The target is the C-terminal part of a bacterial transcriptional regulatory protein.

Target sequence: MAPPSLSVFSCDYLTVDYEKRQVLVDGNEVHLTPMEYKLLLLMIANKGKVLTHNYIVKEVWGYSETGDTKTIRVFMANLRRKIEKNIAKPRFILTEIGVGYRFVDE

Starting nanobody, numbered sequentially along the chain: QVQLVESGGGLVQAGASLRLSCAASGSISINNFDFMGWYRQAPGKQRELVAAIFAFSGKANYADSVKGRFTISRDRAKNMVYLQMNSLKPEDTAVYYCNFNGFSGSSLDRSWGQGTQVTVSS

In silico complex, binder last:
Amino acid sequence: MAPPSLSVFSCDYLTVDYEKRQVLVDGNEVHLTPMEYKLLLLMIANKGKVLTHNYIVKEVWGYSETGDTKTIRVFMANLRRKIEKNIAKPRFILTEIGVGYRFVDE
Amino acid sequence: QVQLVESGGGLVQAGASLRLSCAASGSISINNFDFMGWYRQAPGKQRELVAAIFAFSGKANYADSVKGRFTISRDRAKNMVYLQMNSLKPEDTAVYYCNFNGFSGSSLDRSWGQGTQVTVSS
Repeated sequence: MAPPSLSVFSCDYLTVDYEKRQVLVDGNEVHLTPMEYKLLLLMIANKGKVLTHNYIVKEVWGYSETGDTKTIRVFMANLRRKIEKNIAKPRFILTEIGVGYRFVDE
Repeated sequence: QVQLVESGGGLVQAGASLRLSCAASGSISINNFDFMGWYRQAPGKQRELVAAIFAFSGKANYADSVKGRFTISRDRAKNMVYLQMNSLKPEDTAVYYCNFNGFSGSSLDRSWGQGTQVTVSS
């Protein structure tokens, strides 16, 4: 059992070790691209809040006009494939239809 | 390769305060880091993380032994990270180090600086 660490987020089967920049799903390392990792960290930092598509674009890609809704959906789909056990019934990343996304840690 | 320079240590009496500073040198901005932490290492002990601050939220976490007494903060304009240490105790005696991780790669070239000595006399 790893000791509690102030640099680790844990929720259910998901662990993010910020020191190691390591993401574990059921104890198995999952490799995220830098943008997928940035997106995950943004969601965790705002857990429980609905993040709009525009807000996510600004925080992850800055003010790039190429960071539209289609781009977010691709990255979100990729992230879900890597951290969700059942993408049809997400555990962590919920779509708020017409608004954006929300991270649930309960 | 990020070069880190810690400063602000010294010899103080129990109950005193010190403020440690961490400068990241080169062209690297602390705005690109997802994690910033202060560590300490006492003689014969392993280096331990005592305070951390995270990107996006700016939330800070602290080891139980320093909670309520230490405060980590950052000044993005000056590219500096600080550790305010209040109500110092002899058990806080250690060499203190700062370190970072970033978003853009699997790891930065993580090299530890020289650290800054904090000695708290009873």

All structures and effects on binding described here are computed predictions, not measurements.

## Mutant 1: F54I, S57A, N101S

With F54I and S57A in CDR2 and N101S in CDR3, predicted binding is improved. I54 keeps the phenylalanine's contact with target Y18 and trades target S7 for L41, while position 57 still only grazes target A45. S101 retains a hydrogen bond to the target's Y18 backbone but loses the one to E19. Binder F103 also lets go of target R21, K38 and L41. No single edit can take the credit, and all three carry forward in the incumbent, the best design so far.

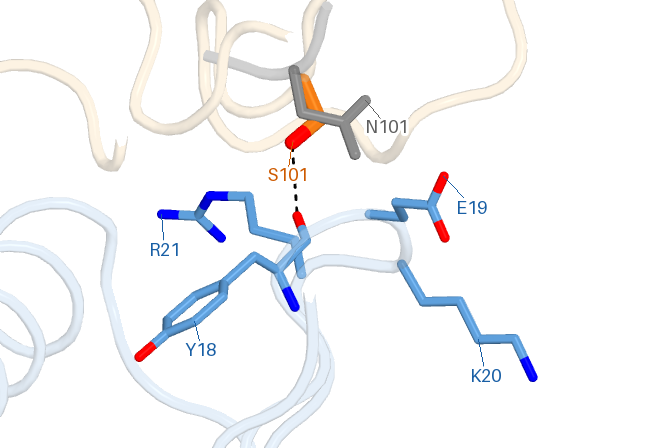
N101S beside target Y18, E19, K20 and R21, with the old side chain gray, the new one orange and target residues blue. Only one of the repeated predictions is pictured each time, with dashes for its possible hydrogen bonds; the text follows the consensus of the predictions, so the two can differ.

## Mutant 2: I54Q

I54Q in CDR2 makes the nanobody much less likely to bind, by the model, which finds no reliable pose. The isoleucine rests against target Y18 and L41, a hydrophobic patch that probably offers little to a polar amide.

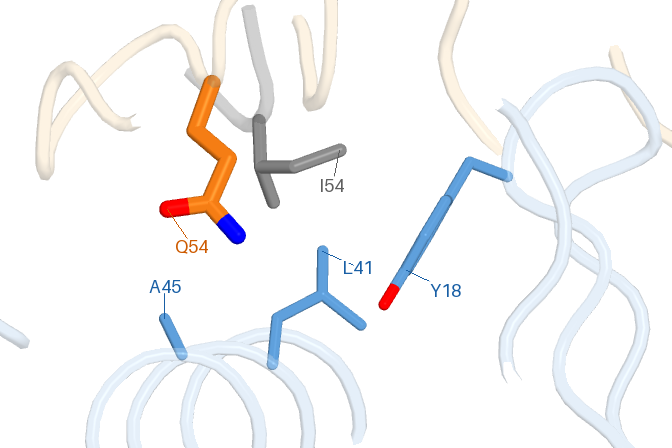
I54Q near target Y18, L41 and A45, overlaid on the incumbent's pose.

## Mutant 3: D34P, F35K, A57M

Combining D34P and F35K in CDR1 with A57M in CDR2 sharply reduces predicted binding and leaves the pose uncertain. In the incumbent, D34 forms a salt bridge with target R21 and touches Y37 and L41, while F35 lies against target S7, Y18 and E19. Losing either the acid or the ring could be costly, but the edits cannot be separated.

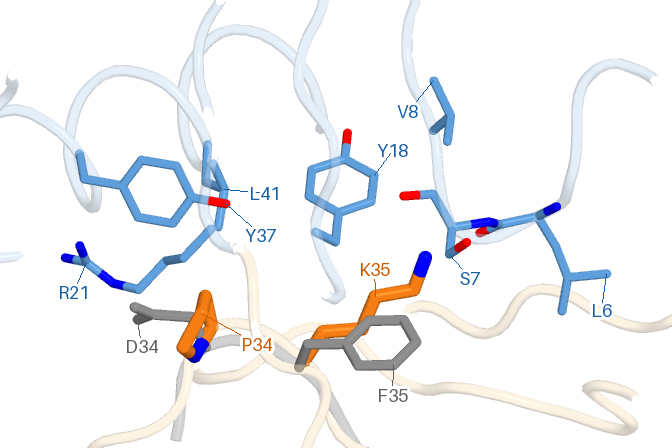
D34P and F35K near target S7, Y18, R21, Y37 and L41, overlaid on the incumbent's pose.

## Mutant 4: I54P, S101R, S107N

I54P in CDR2, with S101R and S107N in CDR3, is expected to reduce affinity greatly. No dependable pose emerges. Proline could distort the loop facing target Y18 and L41, and arginine may be too long where serine bonds to the Y18 backbone. S107 only skims target K20 and R21.

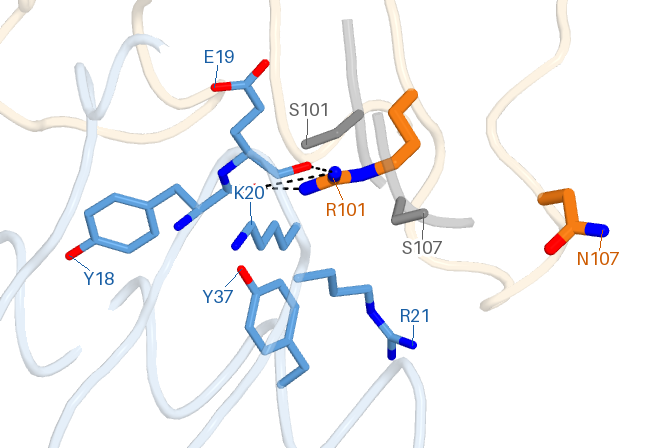
S101R and S107N with target Y18, E19, K20 and R21.

## Mutant 5: N61S

N61S in CDR2 leaves predicted binding essentially unchanged. The asparagine sits against target L6 and hydrogen-bonds to its backbone, whereas the shorter serine hardly reaches it. That bond appears dispensable, though the incumbent keeps N61.

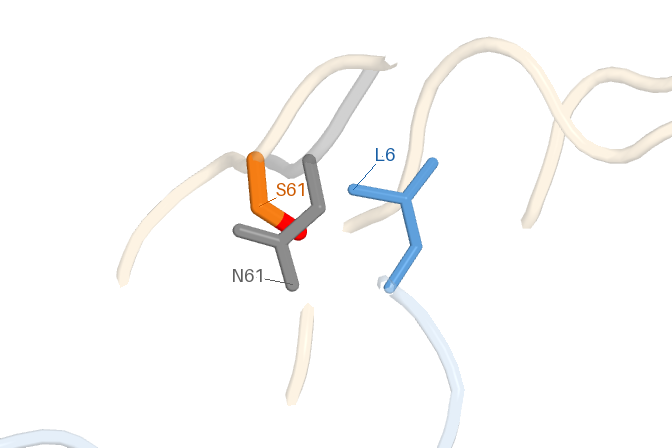
N61S beside target L6.

## Mutant 6: A52M

With A52M in CDR2, the nanobody is about as likely to bind as the incumbent, by the model. Alanine has no consistent target contact. Methionine reaches target L6 and Y18, and binder K59 now meets target A45. The extra contact brings no clear benefit, so A52 stays.

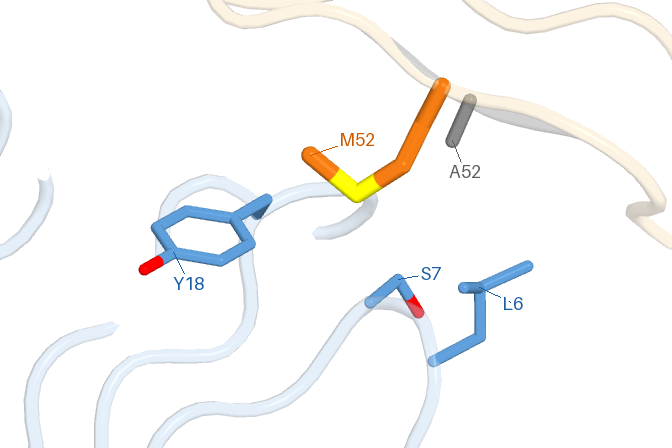
A52M with target L6, S7 and Y18.

## Mutant 7: F35R

Predicted binding is greatly reduced by F35R in CDR1. Arginine forms a salt bridge with target E19 but gives up the ring's packing against S7, Y18 and E19. A charge pair, which must compete with water, seems a poor replacement for that broad surface.

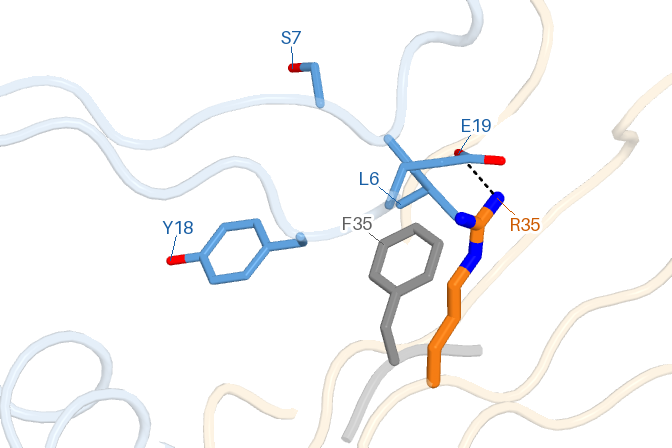
F35R with target L6, S7, Y18 and E19.

## Mutant 8: G102W

G102W in CDR3 is expected to cause a large loss of affinity, and the model cannot place the nanobody with confidence. The glycine just brushes target R21. A large, rigid indole may not fit there, or may disturb the loop.

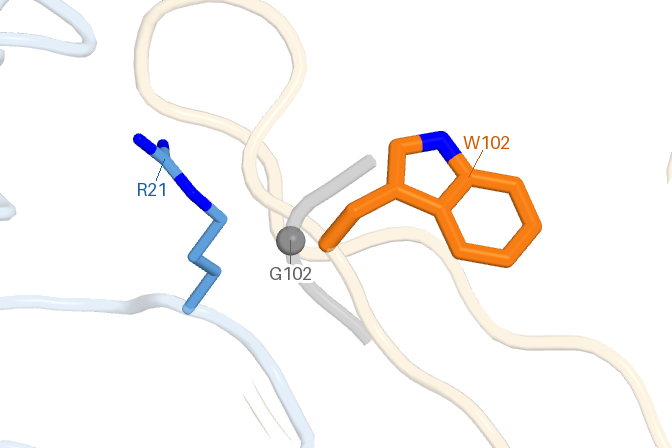
G102W near target R21, overlaid on the incumbent's pose.

## Mutant 9: D34Q

The CDR1 edit D34Q reduces predicted binding. Neutral glutamine holds no steady contact, losing the aspartate's salt bridge to target R21 and its packing on Y37 and L41. Binder F33 picks up target K38, apparently without making up the difference.

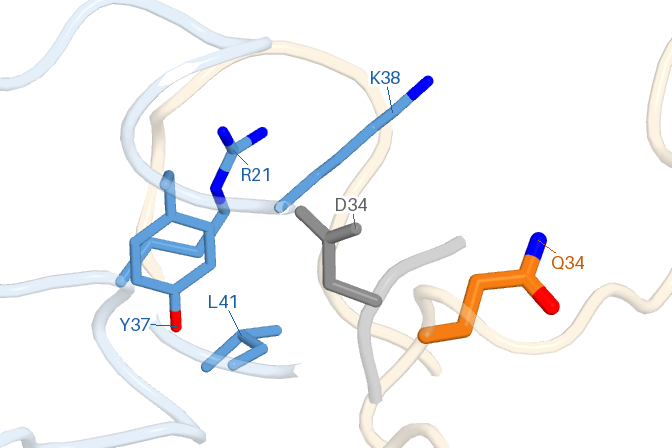
D34Q with target R21, Y37, K38 and L41.

## Mutant 10: N31G, G102W, S107G

A mutant carrying N31G in CDR1 and G102W and S107G in CDR3 is far less likely to bind, by the model, and has no settled pose. N31 has no lasting target contact, and S107 is marginal. G102W does similar damage alone, so this says little about the two new glycines except that they do not rescue it.

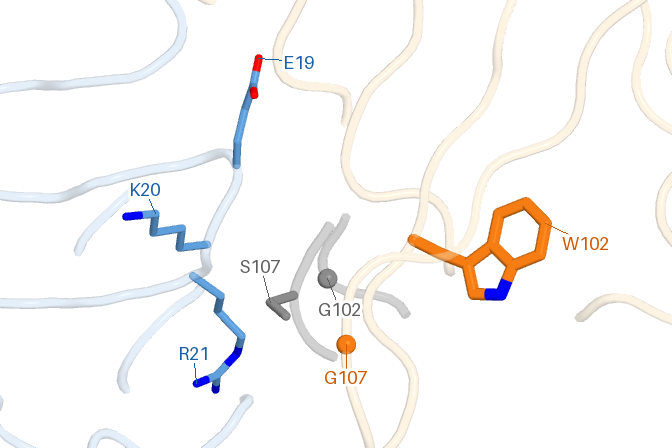
S107G and G102W with target E19, K20 and R21.

## Mutant 11: F56R

F56R in CDR2 is expected to reduce affinity. The phenylalanine lies against K38, L42 and E59 on the target's helices. Arginine hydrogen-bonds to the E59 backbone, and binder A55 gains target L41, but the new positive charge sits close to K38. Repulsion and lost hydrophobic packing plausibly outweigh the gains.

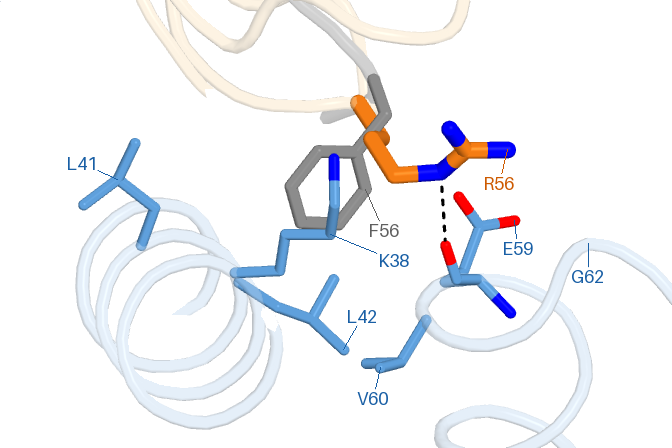
F56R with target K38, L41, L42 and E59.

## Mutant 12: G105N

After G105N in CDR3, predicted binding is reduced. The glycine's faint contact with target R21 disappears, while the backbone of binder G102 gains a hydrogen bond to R21. These contacts do not explain the loss; the loop may depend on glycine's flexibility.

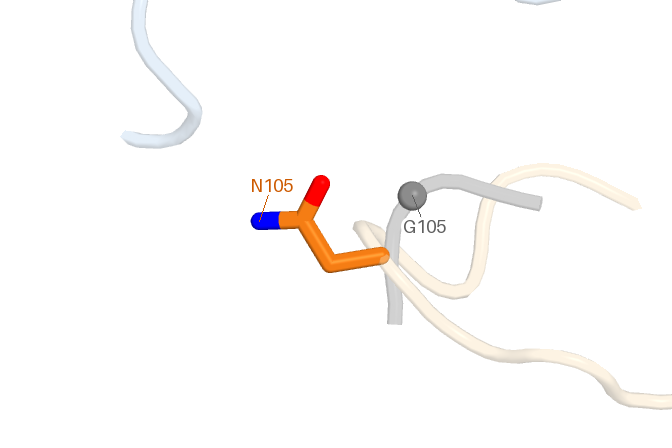
G105N, with the incumbent overlaid on the new pose and no target residue close enough to draw.

## Mutant 13: G102L

G102L in CDR3 is expected to enhance affinity. Like glycine, leucine only grazes target R21, but neighboring binder F103 regains its backbone hydrogen bond to R21 and its packing on target K38. The benefit therefore looks indirect: leucine may steady the loop without the bulk of tryptophan. This mutant becomes the incumbent.

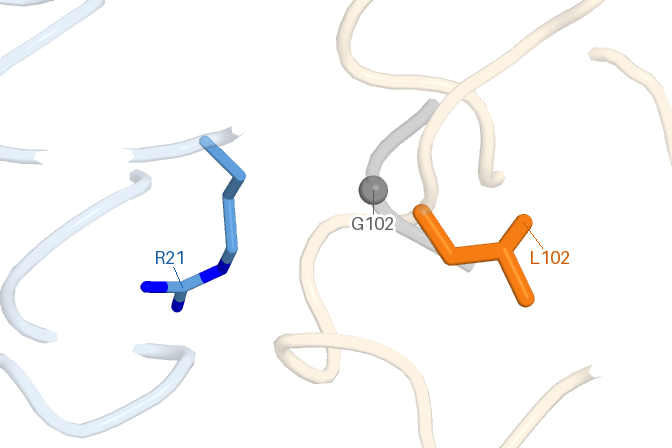
G102L beside target R21.

## Mutant 14: S101V

Predicted binding falls steeply with S101V in CDR3. In the new incumbent, serine only lightly touches target Y18, E19 and R21. Valine packs against E19, and binder D34 gains target L41, so lost contact is not the explanation. A branched, nonpolar group may sit poorly beside target backbone that serine and asparagine can hydrogen-bond to.

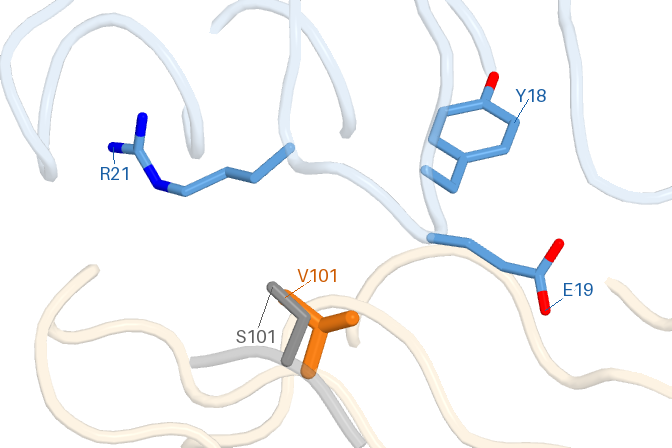
S101V with target Y18, E19 and R21.

## Mutant 15: D34W, A57Y, G105E

D34W in CDR1, A57Y in CDR2 and G105E in CDR3 together make binding much less likely, by the model. D34 by now contacts only target Y37, and tryptophan adds K38 and L41. Y57 settles against target A45, and E105 stays at the fringe of target R21. The larger contact surface does not account for the drop, although earlier single edits at 34 and 105 were also unfavorable.

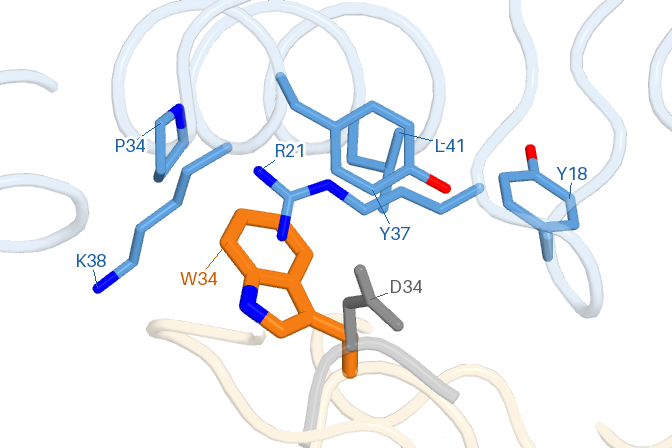
D34W with target R21, Y37, K38 and L41.

## Mutant 16: A57S, G58S, S101N

With A57S and G58S in CDR2 and S101N in CDR3, predicted binding is about the same. Position 57 still skims target A45, and 58 has no steady contact. N101 restores hydrogen bonds to the backbone of target Y18 and E19. Two of these edits undo parts of mutant 1, hinting that F54I matters most there, though it is never tested alone. The incumbent stays.

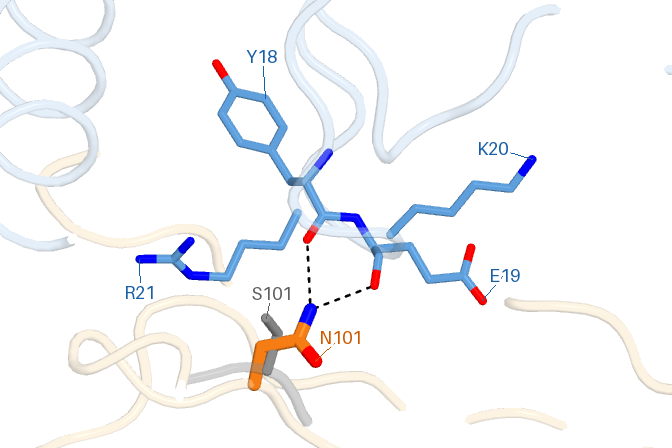
S101N with target Y18, E19, K20 and R21.

## Mutant 17: I54L

I54L in CDR2 is expected to weaken affinity substantially. Both isomers pack against target Y18, but with leucine the nanobody's pose shifts. Hydrophobicity alone seems insufficient, and moving the side chain's branch point may change how the loop seats.

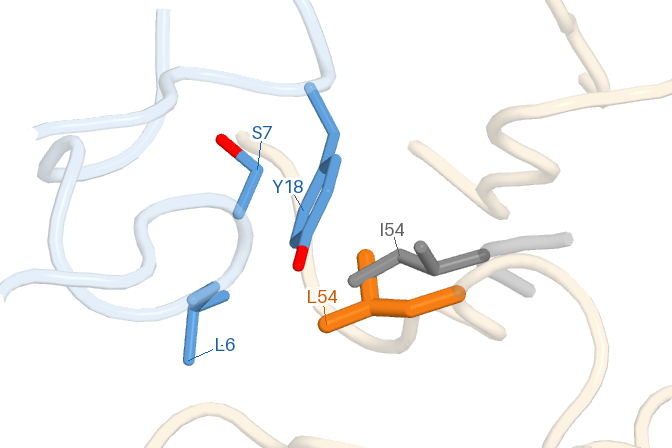
I54L with target L6, S7 and Y18.

## Mutant 18: F56Y, F103W, S104V

F56Y in CDR2, with F103W and S104V in CDR3, strongly reduces predicted binding. Y56 keeps the phenylalanine's contacts with target K38, L41, L42 and E59. W103 spreads across target R21, P34, Y37 and K38 but loses the backbone hydrogen bond to R21. V104 drops serine's slight contacts with target R21 and P34, and binder D34 moves from target Y37 to L41. The lost bond is a plausible cause, but no edit is isolated.

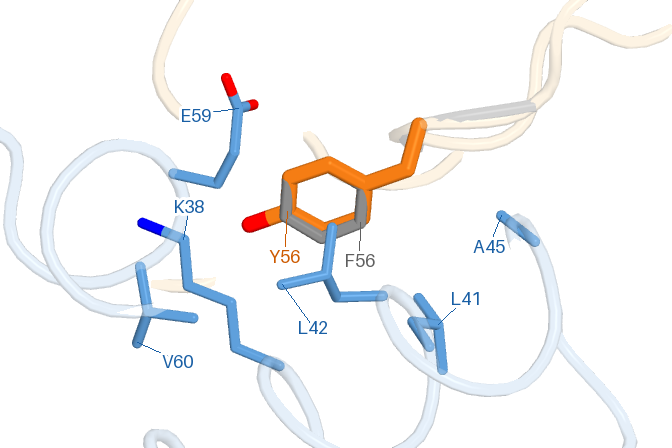
F56Y with target K38, L41, L42 and E59.

## What the target wants

The best design is mutant 13, carrying F54I, S57A, N101S and G102L. Its modelled interface is confident, and its predicted binding is much improved over the start.

Final sequence: QVQLVESGGGLVQAGASLRLSCAASGSISINNFDFMGWYRQAPGKQRELVAAIIAFAGKANYADSVKGRFTISRDRAKNMVYLQMNSLKPEDTAVYYCNFSLFSGSSLDRSWGQGTQVTVSS

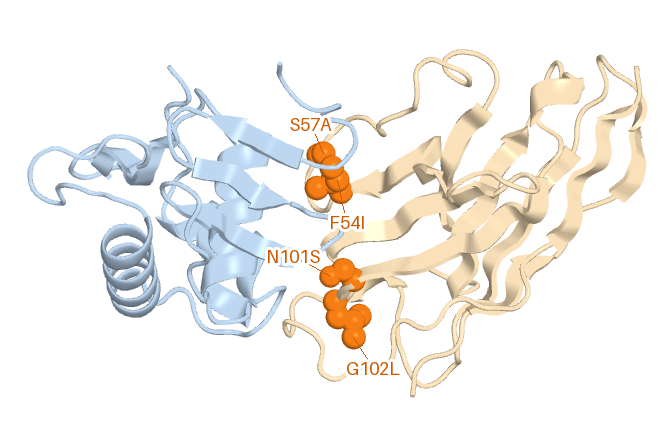
The final complex, with the target pale blue, the binder pale orange and side chains that differ from the start as orange spheres.

The predictions favor well-fitted hydrophobic side chains at three binder positions: F35 against target S7, Y18 and E19, I54 against Y18, and F56 against K38, L41, L42 and E59. Around them, binder Y39 hydrogen-bonds to target E19, R110 bonds to that residue's backbone, and L49 rests on target L6, though none of these three is varied here.

In CDR3, the model prefers a small polar residue at 101, serine or asparagine, with leucine at 102 and glycine at 105. This arrangement leaves F103 against target K38, with its backbone bonded to R21. In CDR1, aspartate is favored at 34, beside target Y37. Methionine at 52 and serine at 61 are tolerated without gain.

The predictions argue against arginine at 35 or 56, glutamine at 34, glutamine or even leucine at 54, valine at 101, tryptophan at 102 and asparagine at 105. Added bulk or a new salt bridge is not enough to improve predicted binding, and the fit of the existing side chains and loops appears to matter more.